Minibinder design against a Bacteroidota VOC family protein

A tryptophan on a loop stood out at this site, beside strands bearing further aromatic and aliphatic side chains. The target was a VOC family protein from Bacteroidota, possibly a single domain of it, and the binder was a 76-residue miniprotein.

Target sequence: MKSIEVIMIPVKDRQKAKEFYLKLGYHVVIEASDPHGEPWIQMGLPEGEATISLAGFHAVVCETDNIEKEAQEFSAKGIQVGKIDDTPWGRFAWIKDLDGNGVCLHQKNS

Starting binder: GLKATVEEEDGLEVLVNKEVENGQVILEIRVYIDRKEDSIRVEETRKPGVPISDKIATNLVTMAMLGLYFYLKQNP

Here is the predicted structure of the unmutated complex.
Amino acid sequence: MKSIEVIMIPVKDRQKAKEFYLKLGYHVVIEASDPHGEPWIQMGLPEGEATISLAGFHAVVCETDNIEKEAQEFSAKGIQVGKIDDTPWGRFAWIKDLDGNGVCLHQKNS
Amino acid sequence: GLKATVEEEDGLEVLVNKEVENGQVILEIRVYIDRKEDSIRVEETRKPGVPISDKIATNLVTMAMLGLYFYLKQNP
Repeated sequence: MKSIEVIMIPVKDRQKAKEFYLKLGYHVVIEASDPHGEPWIQMGLPEGEATISLAGFHAVVCETDNIEKEAQEFSAKGIQVGKIDDTPWGRFAWIKDLDGNGVCLHQKNS
Repeated sequence: GLKATVEEEDGLEVLVNKEVENGQVILEIRVYIDRKEDSIRVEETRKPGVPISDKIATNLVTMAMLGLYFYLKQNP
């Protein structure tokens, strides 16, 4: 793993949390409406690359240069790594920690 | 399994589908940019008669929105 790209922060009220983080100096990166669920609100800082997502769960999305190699290494250590999903924007695999928090491996396309 | 596509023909659209082992799609998440409203919309389509947990739906929405974010970051 190279870096943390996105941090899901669990919040009870996403609109109120958005207002709180705006006061801290965050800005909205993506806000999407969902008529069947909670809005997606992703926020960042002016000089940082990592973003936060106001969510209903804890997770971190981490960049990797070689998702197959890292998945194999983690499996050899007894870590259960989810299936690698191929998408137009990269490859993803999910891990759960001992408390059920998410850890996602993300390999960008070459 | 998960299948994902992105299309730019009439604006940016991200599609993420949850498939069961026989290839049947049970949940589809569509994320698109509404250019008139200058807003991003999420639409969910569930296969009738198939129970889908909130966890599965949340995971698929998460993958679609991460997809939009990473796609835009890589294609400014």

All structures and effects on binding described here were computed, and however believable, none was measured. The binder initially laid its helix across the target's strands, paired its fourth strand with target Ser33, and touched that loop tryptophan, Trp89. Each step made replacements in the incumbent, the best binder up to that point.

1. Ile29Val changed a third-strand residue and Asn59Phe a helix residue, neither in steady contact with the target. The calculation favored the pair, which became the incumbent. Phe59 packed on target Trp94, and binder Lys55 no longer sat near the like-charged target Lys96. The aromatic contact may have helped, though Val29 was not tested separately.

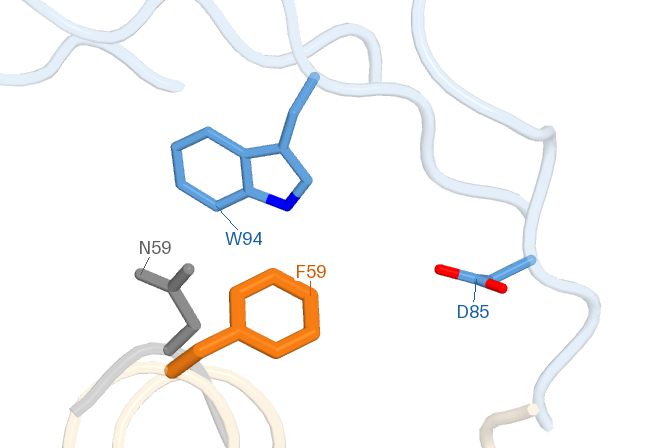
Asn59Phe near target Asp85 and Trp94, with the old side chain gray, the new one orange and target residues blue. Here and below, any dashes link polar atoms that lie close in one sampled model; the text counts only contacts that most of the models share.

2. Leu2Tyr and Ala4Leu in the first strand came with Tyr71Thr in the helix. Ala4 had rested on target Thr87 and Trp89, Leu2 had grazed target Asp85 and Thr87, and Tyr71 had brushed Trp89. The set was strongly disfavored, with no reliable placement of the binder. Larger strand residues may have crowded the target loop.

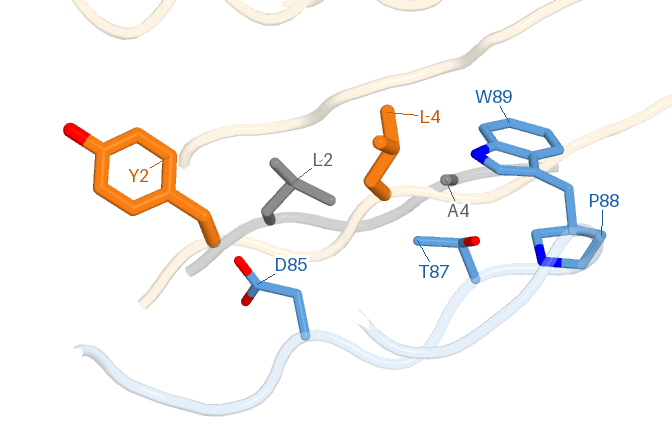
Ala4Leu and Leu2Tyr overlaid on the incumbent's pose, near target Asp85, Thr87, Pro88 and Trp89.

3. Phe59Gln and Thr62Val altered helix residues that touched target Trp94, and target Met8 and Trp40, respectively. The calculation disfavored them. Val62 kept its neighbors and added target Phe57, but Gln59 made no lasting contact, so lost aromatic packing was a plausible cost.

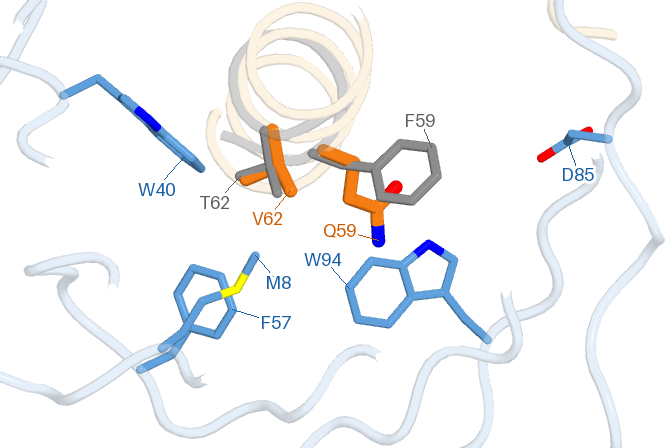
Thr62Val and Phe59Gln with target Met8, Trp40, Phe57 and Trp94.

4. Leu2Val shortened a marginal contact, while Phe70Ile replaced a helix ring lying against target Glu5, Val61, Trp89, Phe92 and His106. This variant was heavily disfavored. Val2 made no steady contact, Ile70 missed target Glu5 and Val61, and binder Gln74 lost its hydrogen bond to the Trp89 backbone. A branched side chain probably filled this broad pocket poorly.

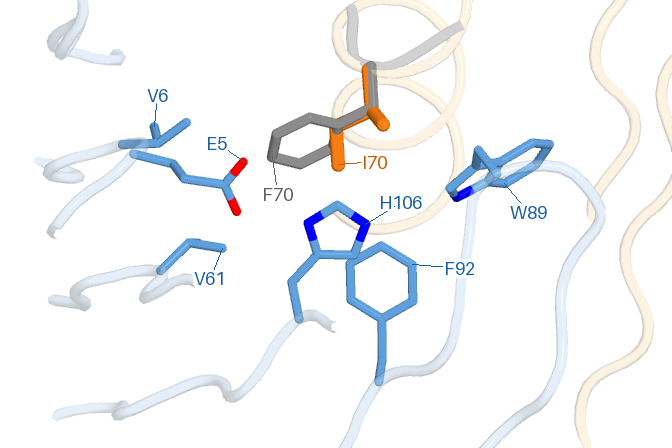
Phe70Ile among target Glu5, Val61, Trp89, Phe92 and His106.

5. Phe70Glu changed the same ring, together with Val42Ala in the fourth strand, where valine packed on target Ser33 and Asp34 and shared a backbone hydrogen bond with Ser33. The calculation strongly disfavored the pair and could not dock it convincingly. A carboxylate among nonpolar residues and near target Glu5 was a likely liability, as was alanine's weaker preference for strands.

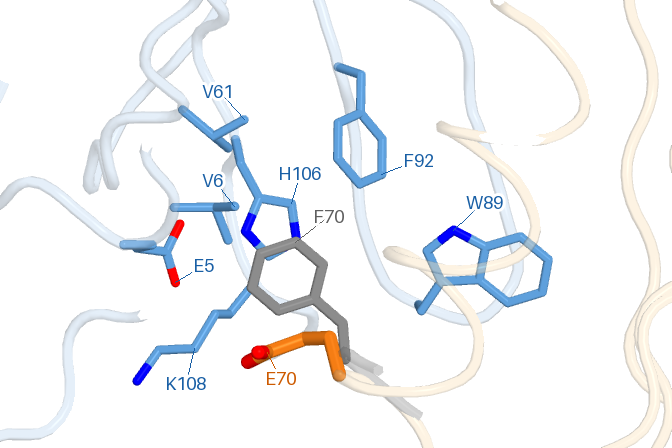
Phe70Glu superimposed on the incumbent's pose, near target Glu5, Val61, Phe92 and His106.

6. Val42Arg at the strand pairing accompanied Tyr69Val in the helix, whose tyrosine covered target Val6, Val29, Ile30, Gln42 and Thr51. Again the result was strongly disfavored, with an uncertain binding position. Valine presumably could not span that patch, and arginine may have disturbed the pairing.

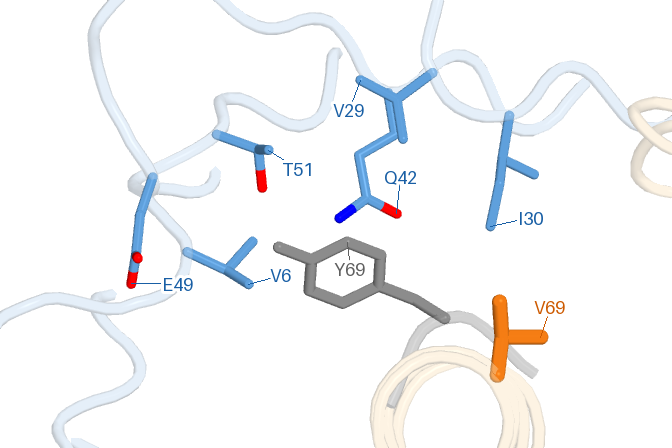
Tyr69Val overlaid on the incumbent's pose, beside target Val6, Val29, Ile30, Gln42 and Thr51.

7. Leu66Val and Lys73Met both lay in the helix, where leucine packed on target Val6 and Met8 and lysine only skimmed target Glu49. They were heavily disfavored, and no dependable complex emerged. Valine's shorter reach and poorer fit to helices offered one explanation, though losing the lysine's charge could also have mattered.

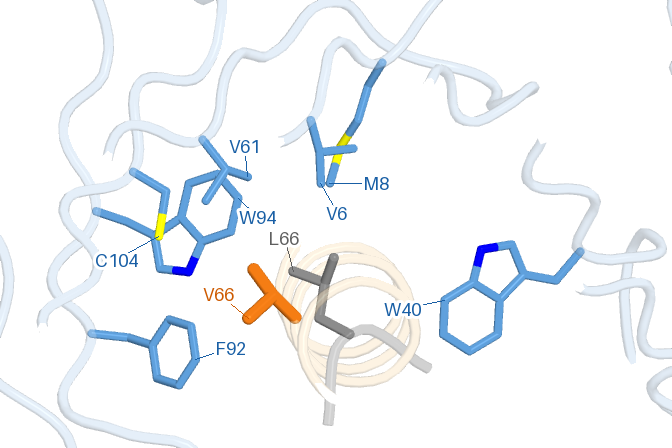
Leu66Val facing target Val6, Met8, Val61, Phe92 and Trp94.

8. Val29Ile restored the starting residue at a position without steady contact, and Val42Ile enlarged the valine beside target Ser33 and Asp34. The calculation strongly disfavored even this conservative pair, leaving its placement in doubt. Since the starting binder had docked with Ile29, tight space at position 42 seemed the likelier cause.

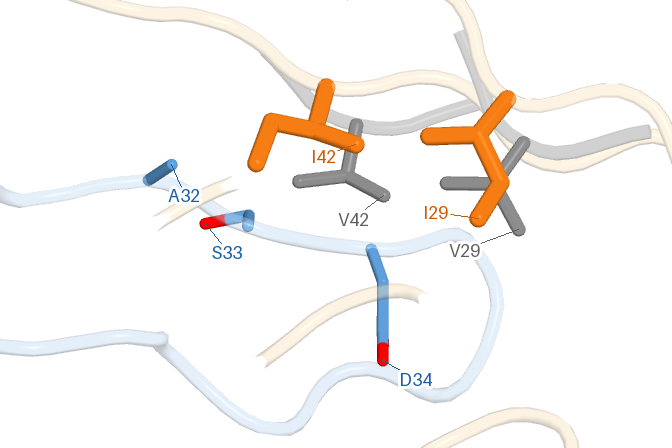
Val42Ile and Val29Ile, with target Ala32, Ser33 and Asp34.

9. Phe59Glu replaced the ring on target Trp94, and Thr62Tyr the small residue on target Met8 and Trp40. The combination was favored and became the incumbent. Glu59 made no steady contact, but Tyr62 packed on target Met8, Ala55 and Phe57 and hydrogen-bonded to target Arg14 and the Gly56 backbone. That reach may have outweighed the lost ring. Binder Leu15 and Asn17 also took over from Val14 and Val16 against target Trp89.

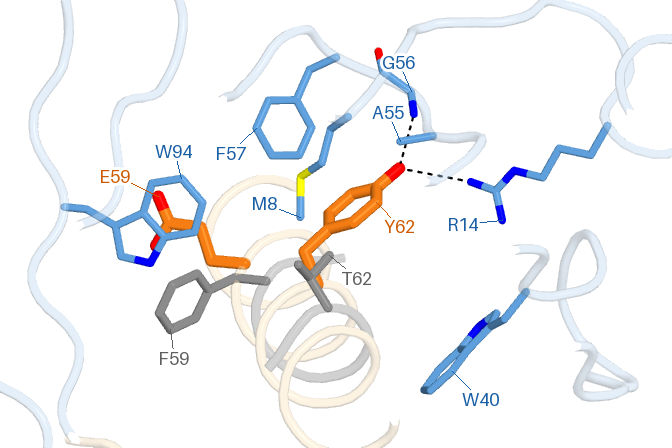
Thr62Tyr and Phe59Glu with target Met8, Arg14, Ala55, Gly56, Phe57 and Trp94.

10. Ser39Thr, at a fourth-strand position with no steady contact, was paired with Tyr62Val, which removed the tyrosine reaching target Arg14 and Gly56. The calculation disfavored this by a wide margin. Val62 touched target Met8, Trp40 and Phe57 without those hydrogen bonds, and Trp89 went back to binder Val14 and Val16. Either shift could have contributed.

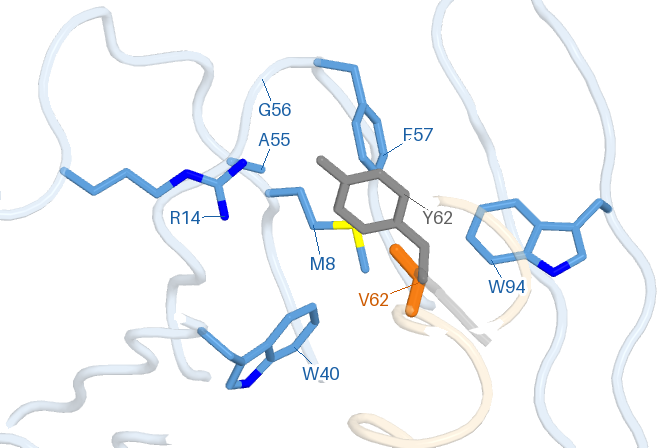
Tyr62Val near target Met8, Arg14, Trp40, Gly56 and Phe57.

11. Tyr62Val was tried with Asp10Asn, in a loop without target contact, and Asn17Val, in the second strand against target Trp89. The calculation was essentially indifferent, and the incumbent stayed. Val17 still met Trp89, while Val62 packed on target Met8, Phe57 and Trp94. The tyrosine's hydrogen bonds therefore appeared dispensable in some settings.

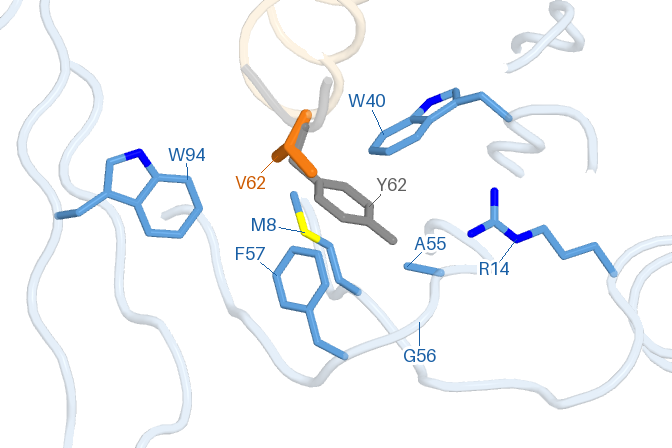
Tyr62Val beside target Met8, Arg14, Phe57 and Trp94.

12. Glu44Met in the fourth strand joined Asp54Glu and Glu59Phe in the helix, all at positions lacking steady target contact. The trio was strongly disfavored and had no trustworthy pose. The contacts did not explain this, although Phe59 had previously been accepted alongside Thr62 and might have been less compatible with Tyr62.

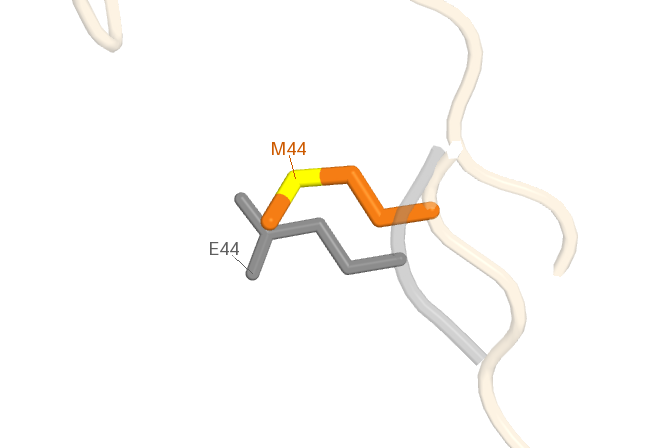
Glu44Met overlaid on the incumbent's pose, with no target residue near enough to draw.

13. Thr58Glu changed a helix residue with no steady contact, while Tyr62Val again removed the link to target Arg14 and Gly56. The pair was disfavored. Glu58 formed a salt bridge with Arg14, hydrogen-bonded to the Gly56 backbone and touched target Phe57. These gains apparently fell short in a pose resembling step 10, with Val62 on target Trp40 and binder Leu15 and Asn17 off Trp89.

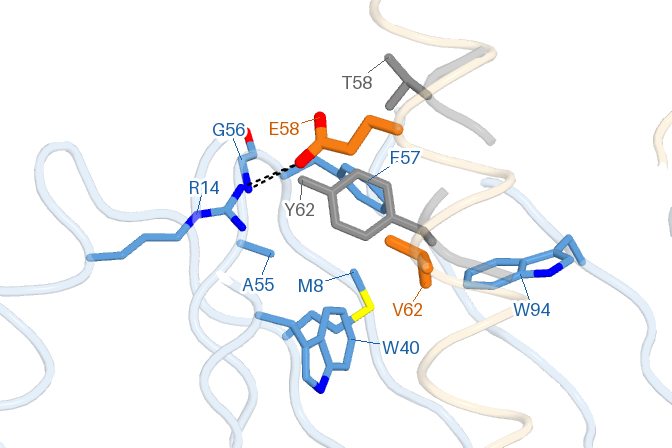
Tyr62Val and Thr58Glu with target Met8, Arg14, Trp40, Gly56 and Phe57.

14. Glu44Met and Thr58Glu replaced residues without steady target contacts, leaving Tyr62 in place. They were neither favored nor disfavored and were not kept. Neither new side chain engaged the target, perhaps because, in Glu58's case, the tyrosine already occupied the approach to target Arg14.

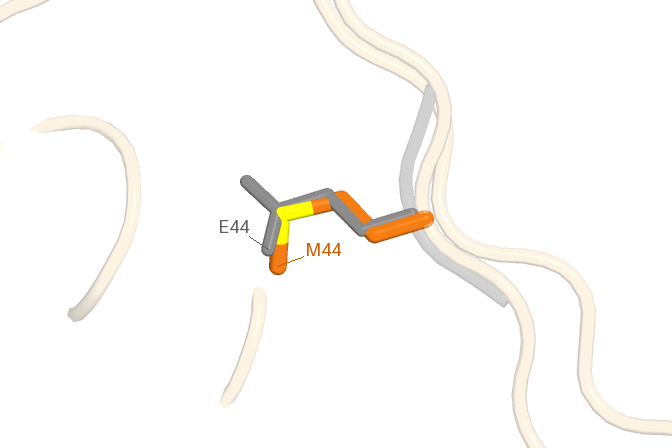
Glu44Met, with no target residue close enough to show.

15. Thr5Ser trimmed a first-strand residue that grazed target Pro88 and Trp89, and Tyr62Val removed the ring on target Met8, Ala55 and Phe57. The calculation disfavored the variant. Ser5 stayed marginal, and Val62 met target Trp40, Phe57 and Trp94 but missed Met8. Binder Val6, Leu15 and Asn17 gave up Trp89 to Val14 and Val16, again suggesting a less suitable seating.

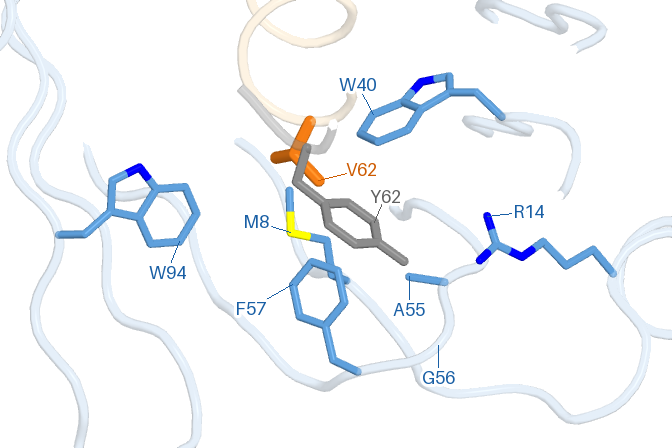
Tyr62Val among target Met8, Trp40, Phe57 and Trp94.

16. Asp34Asn in the binder's third strand came with Glu44Met and Glu59Phe, and none of the old residues had a steady target contact. The result was heavily disfavored, without a credible docked structure. Because Met44 had been tolerated in step 14, suspicion fell on Phe59, shared with step 12, though it was not isolated.

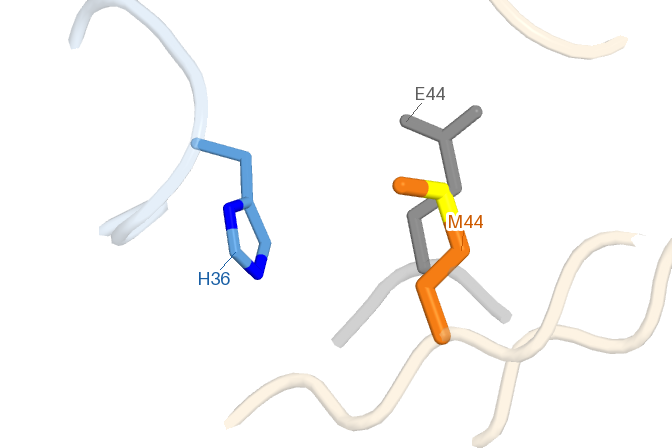
Glu44Met superimposed on the incumbent's pose, near target His36.

17. Ala4Leu, Ala64Gly and Phe70Leu altered contacts with target Thr87 and Trp89, with target Trp40, and with the target's Phe92 and His106 pocket, respectively. The calculation strongly disfavored them and found no secure pose. Crowding at the loop, a glycine-weakened helix and loss of the ring were all possible causes.

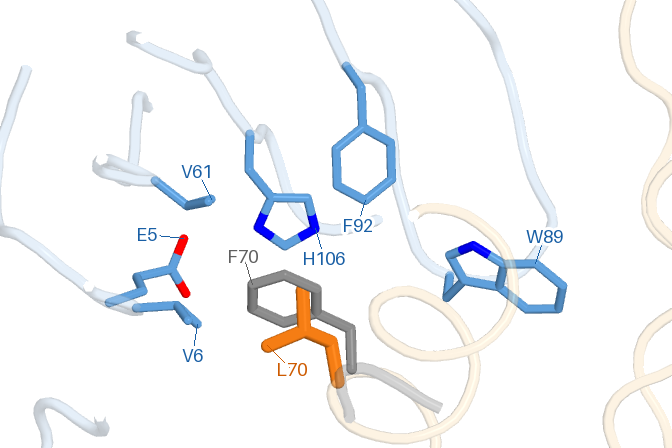
Phe70Leu overlaid on the incumbent's pose, near target Glu5, Val61, Phe92 and His106.

18. Glu44Met and Tyr62Val were combined with Phe70Tyr. Glu44 had no steady contact, Tyr62 reached target Arg14 and Gly56, and Phe70 lay on target Glu5, Val61, Phe92 and His106. This set was favored and became the incumbent. Tyr70 kept those neighbors except Glu5, Val62 met target Met8, Phe57 and Trp94 as in step 11, and binder Thr58 gained Phe57. Met44 remained out of contact. Keeping a ring at 70 while seating Val62 well may have helped, but no replacement could be credited alone.

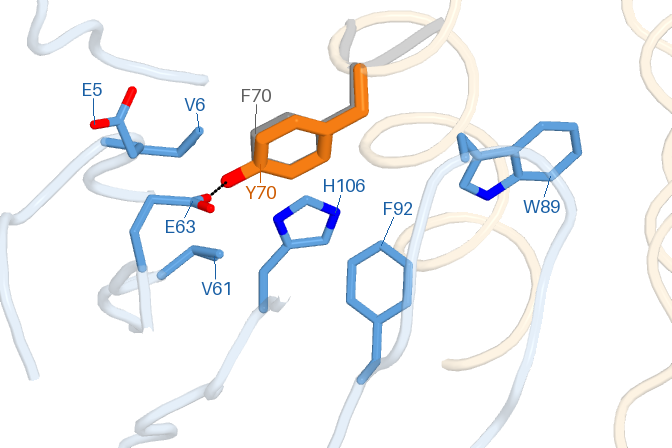
Phe70Tyr with target Glu5, Val61, Glu63, Phe92 and His106.

19. Val61Ile enlarged a binder helix residue on target Trp40, and Tyr69Leu replaced the ring on target Val6, Ile30 and Gln42. The calculation disfavored the pair. Ile61 kept Trp40, but Leu69 missed Val6. Binder Leu66 lost target Met8, Tyr70 lost target Val61, and Lys73 lost its salt bridge with target Glu5, suggesting that this stretch of helix had loosened.

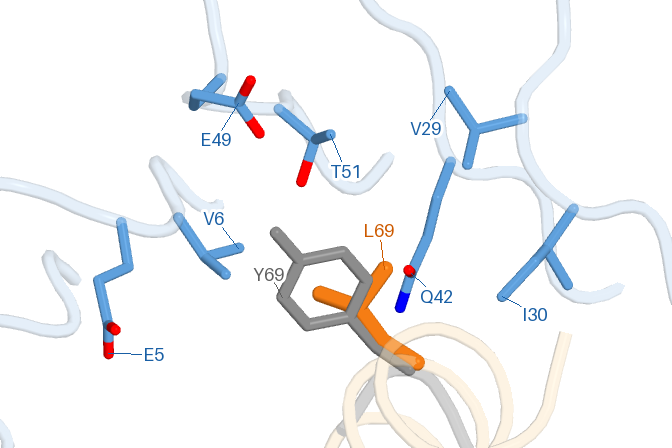
Tyr69Leu beside target Glu5, Val6, Ile30 and Gln42.

The best design came from step 18 and differed from the start by Ile29Val, Glu44Met, Asn59Glu, Thr62Val and Phe70Tyr. It was strongly favored over the starting binder, with a confidently predicted interface.

Final binder: GLKATVEEEDGLEVLVNKEVENGQVILEVRVYIDRKEDSIRVEMTRKPGVPISDKIATELVVMAMLGLYYYLKQNP

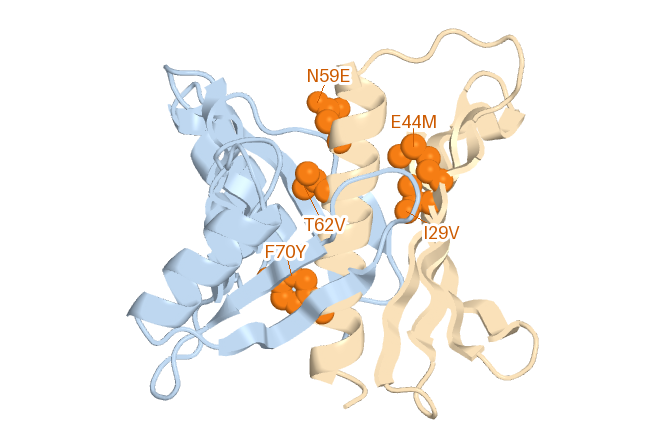
The final complex, with the target pale blue, the binder pale orange and side chains differing from the start as orange spheres.

The predictions favored a largely nonpolar helix face with aromatic rings at binder positions 69 and 70, the first over target Val6, Ile30 and Gln42 and the second against target Val61, Phe92 and His106. Binder Met63 and Leu66 covered target Phe92 and Trp94, while binder Val61, Ala64, Met65 and Leu68 surrounded target Trp40. Position 62 accepted a hydrogen-bonding tyrosine or a valine, which fared best when touching target Met8, Phe57 and Trp94 together.

At the edges, the preferred arrangement paired the backbone of binder Ile40 and Val42 with target Ser33, set binder Ala4, Leu15 and Asn17 against target Trp89, and linked binder Lys73 to target Glu5. The calculation argued against losing the ring at 69 or 70, shortening Leu66, enlarging Ala4, replacing Val42, and combining Phe59 with Tyr62. Each of these was tested only alongside other replacements, so the individual warnings remained inferences.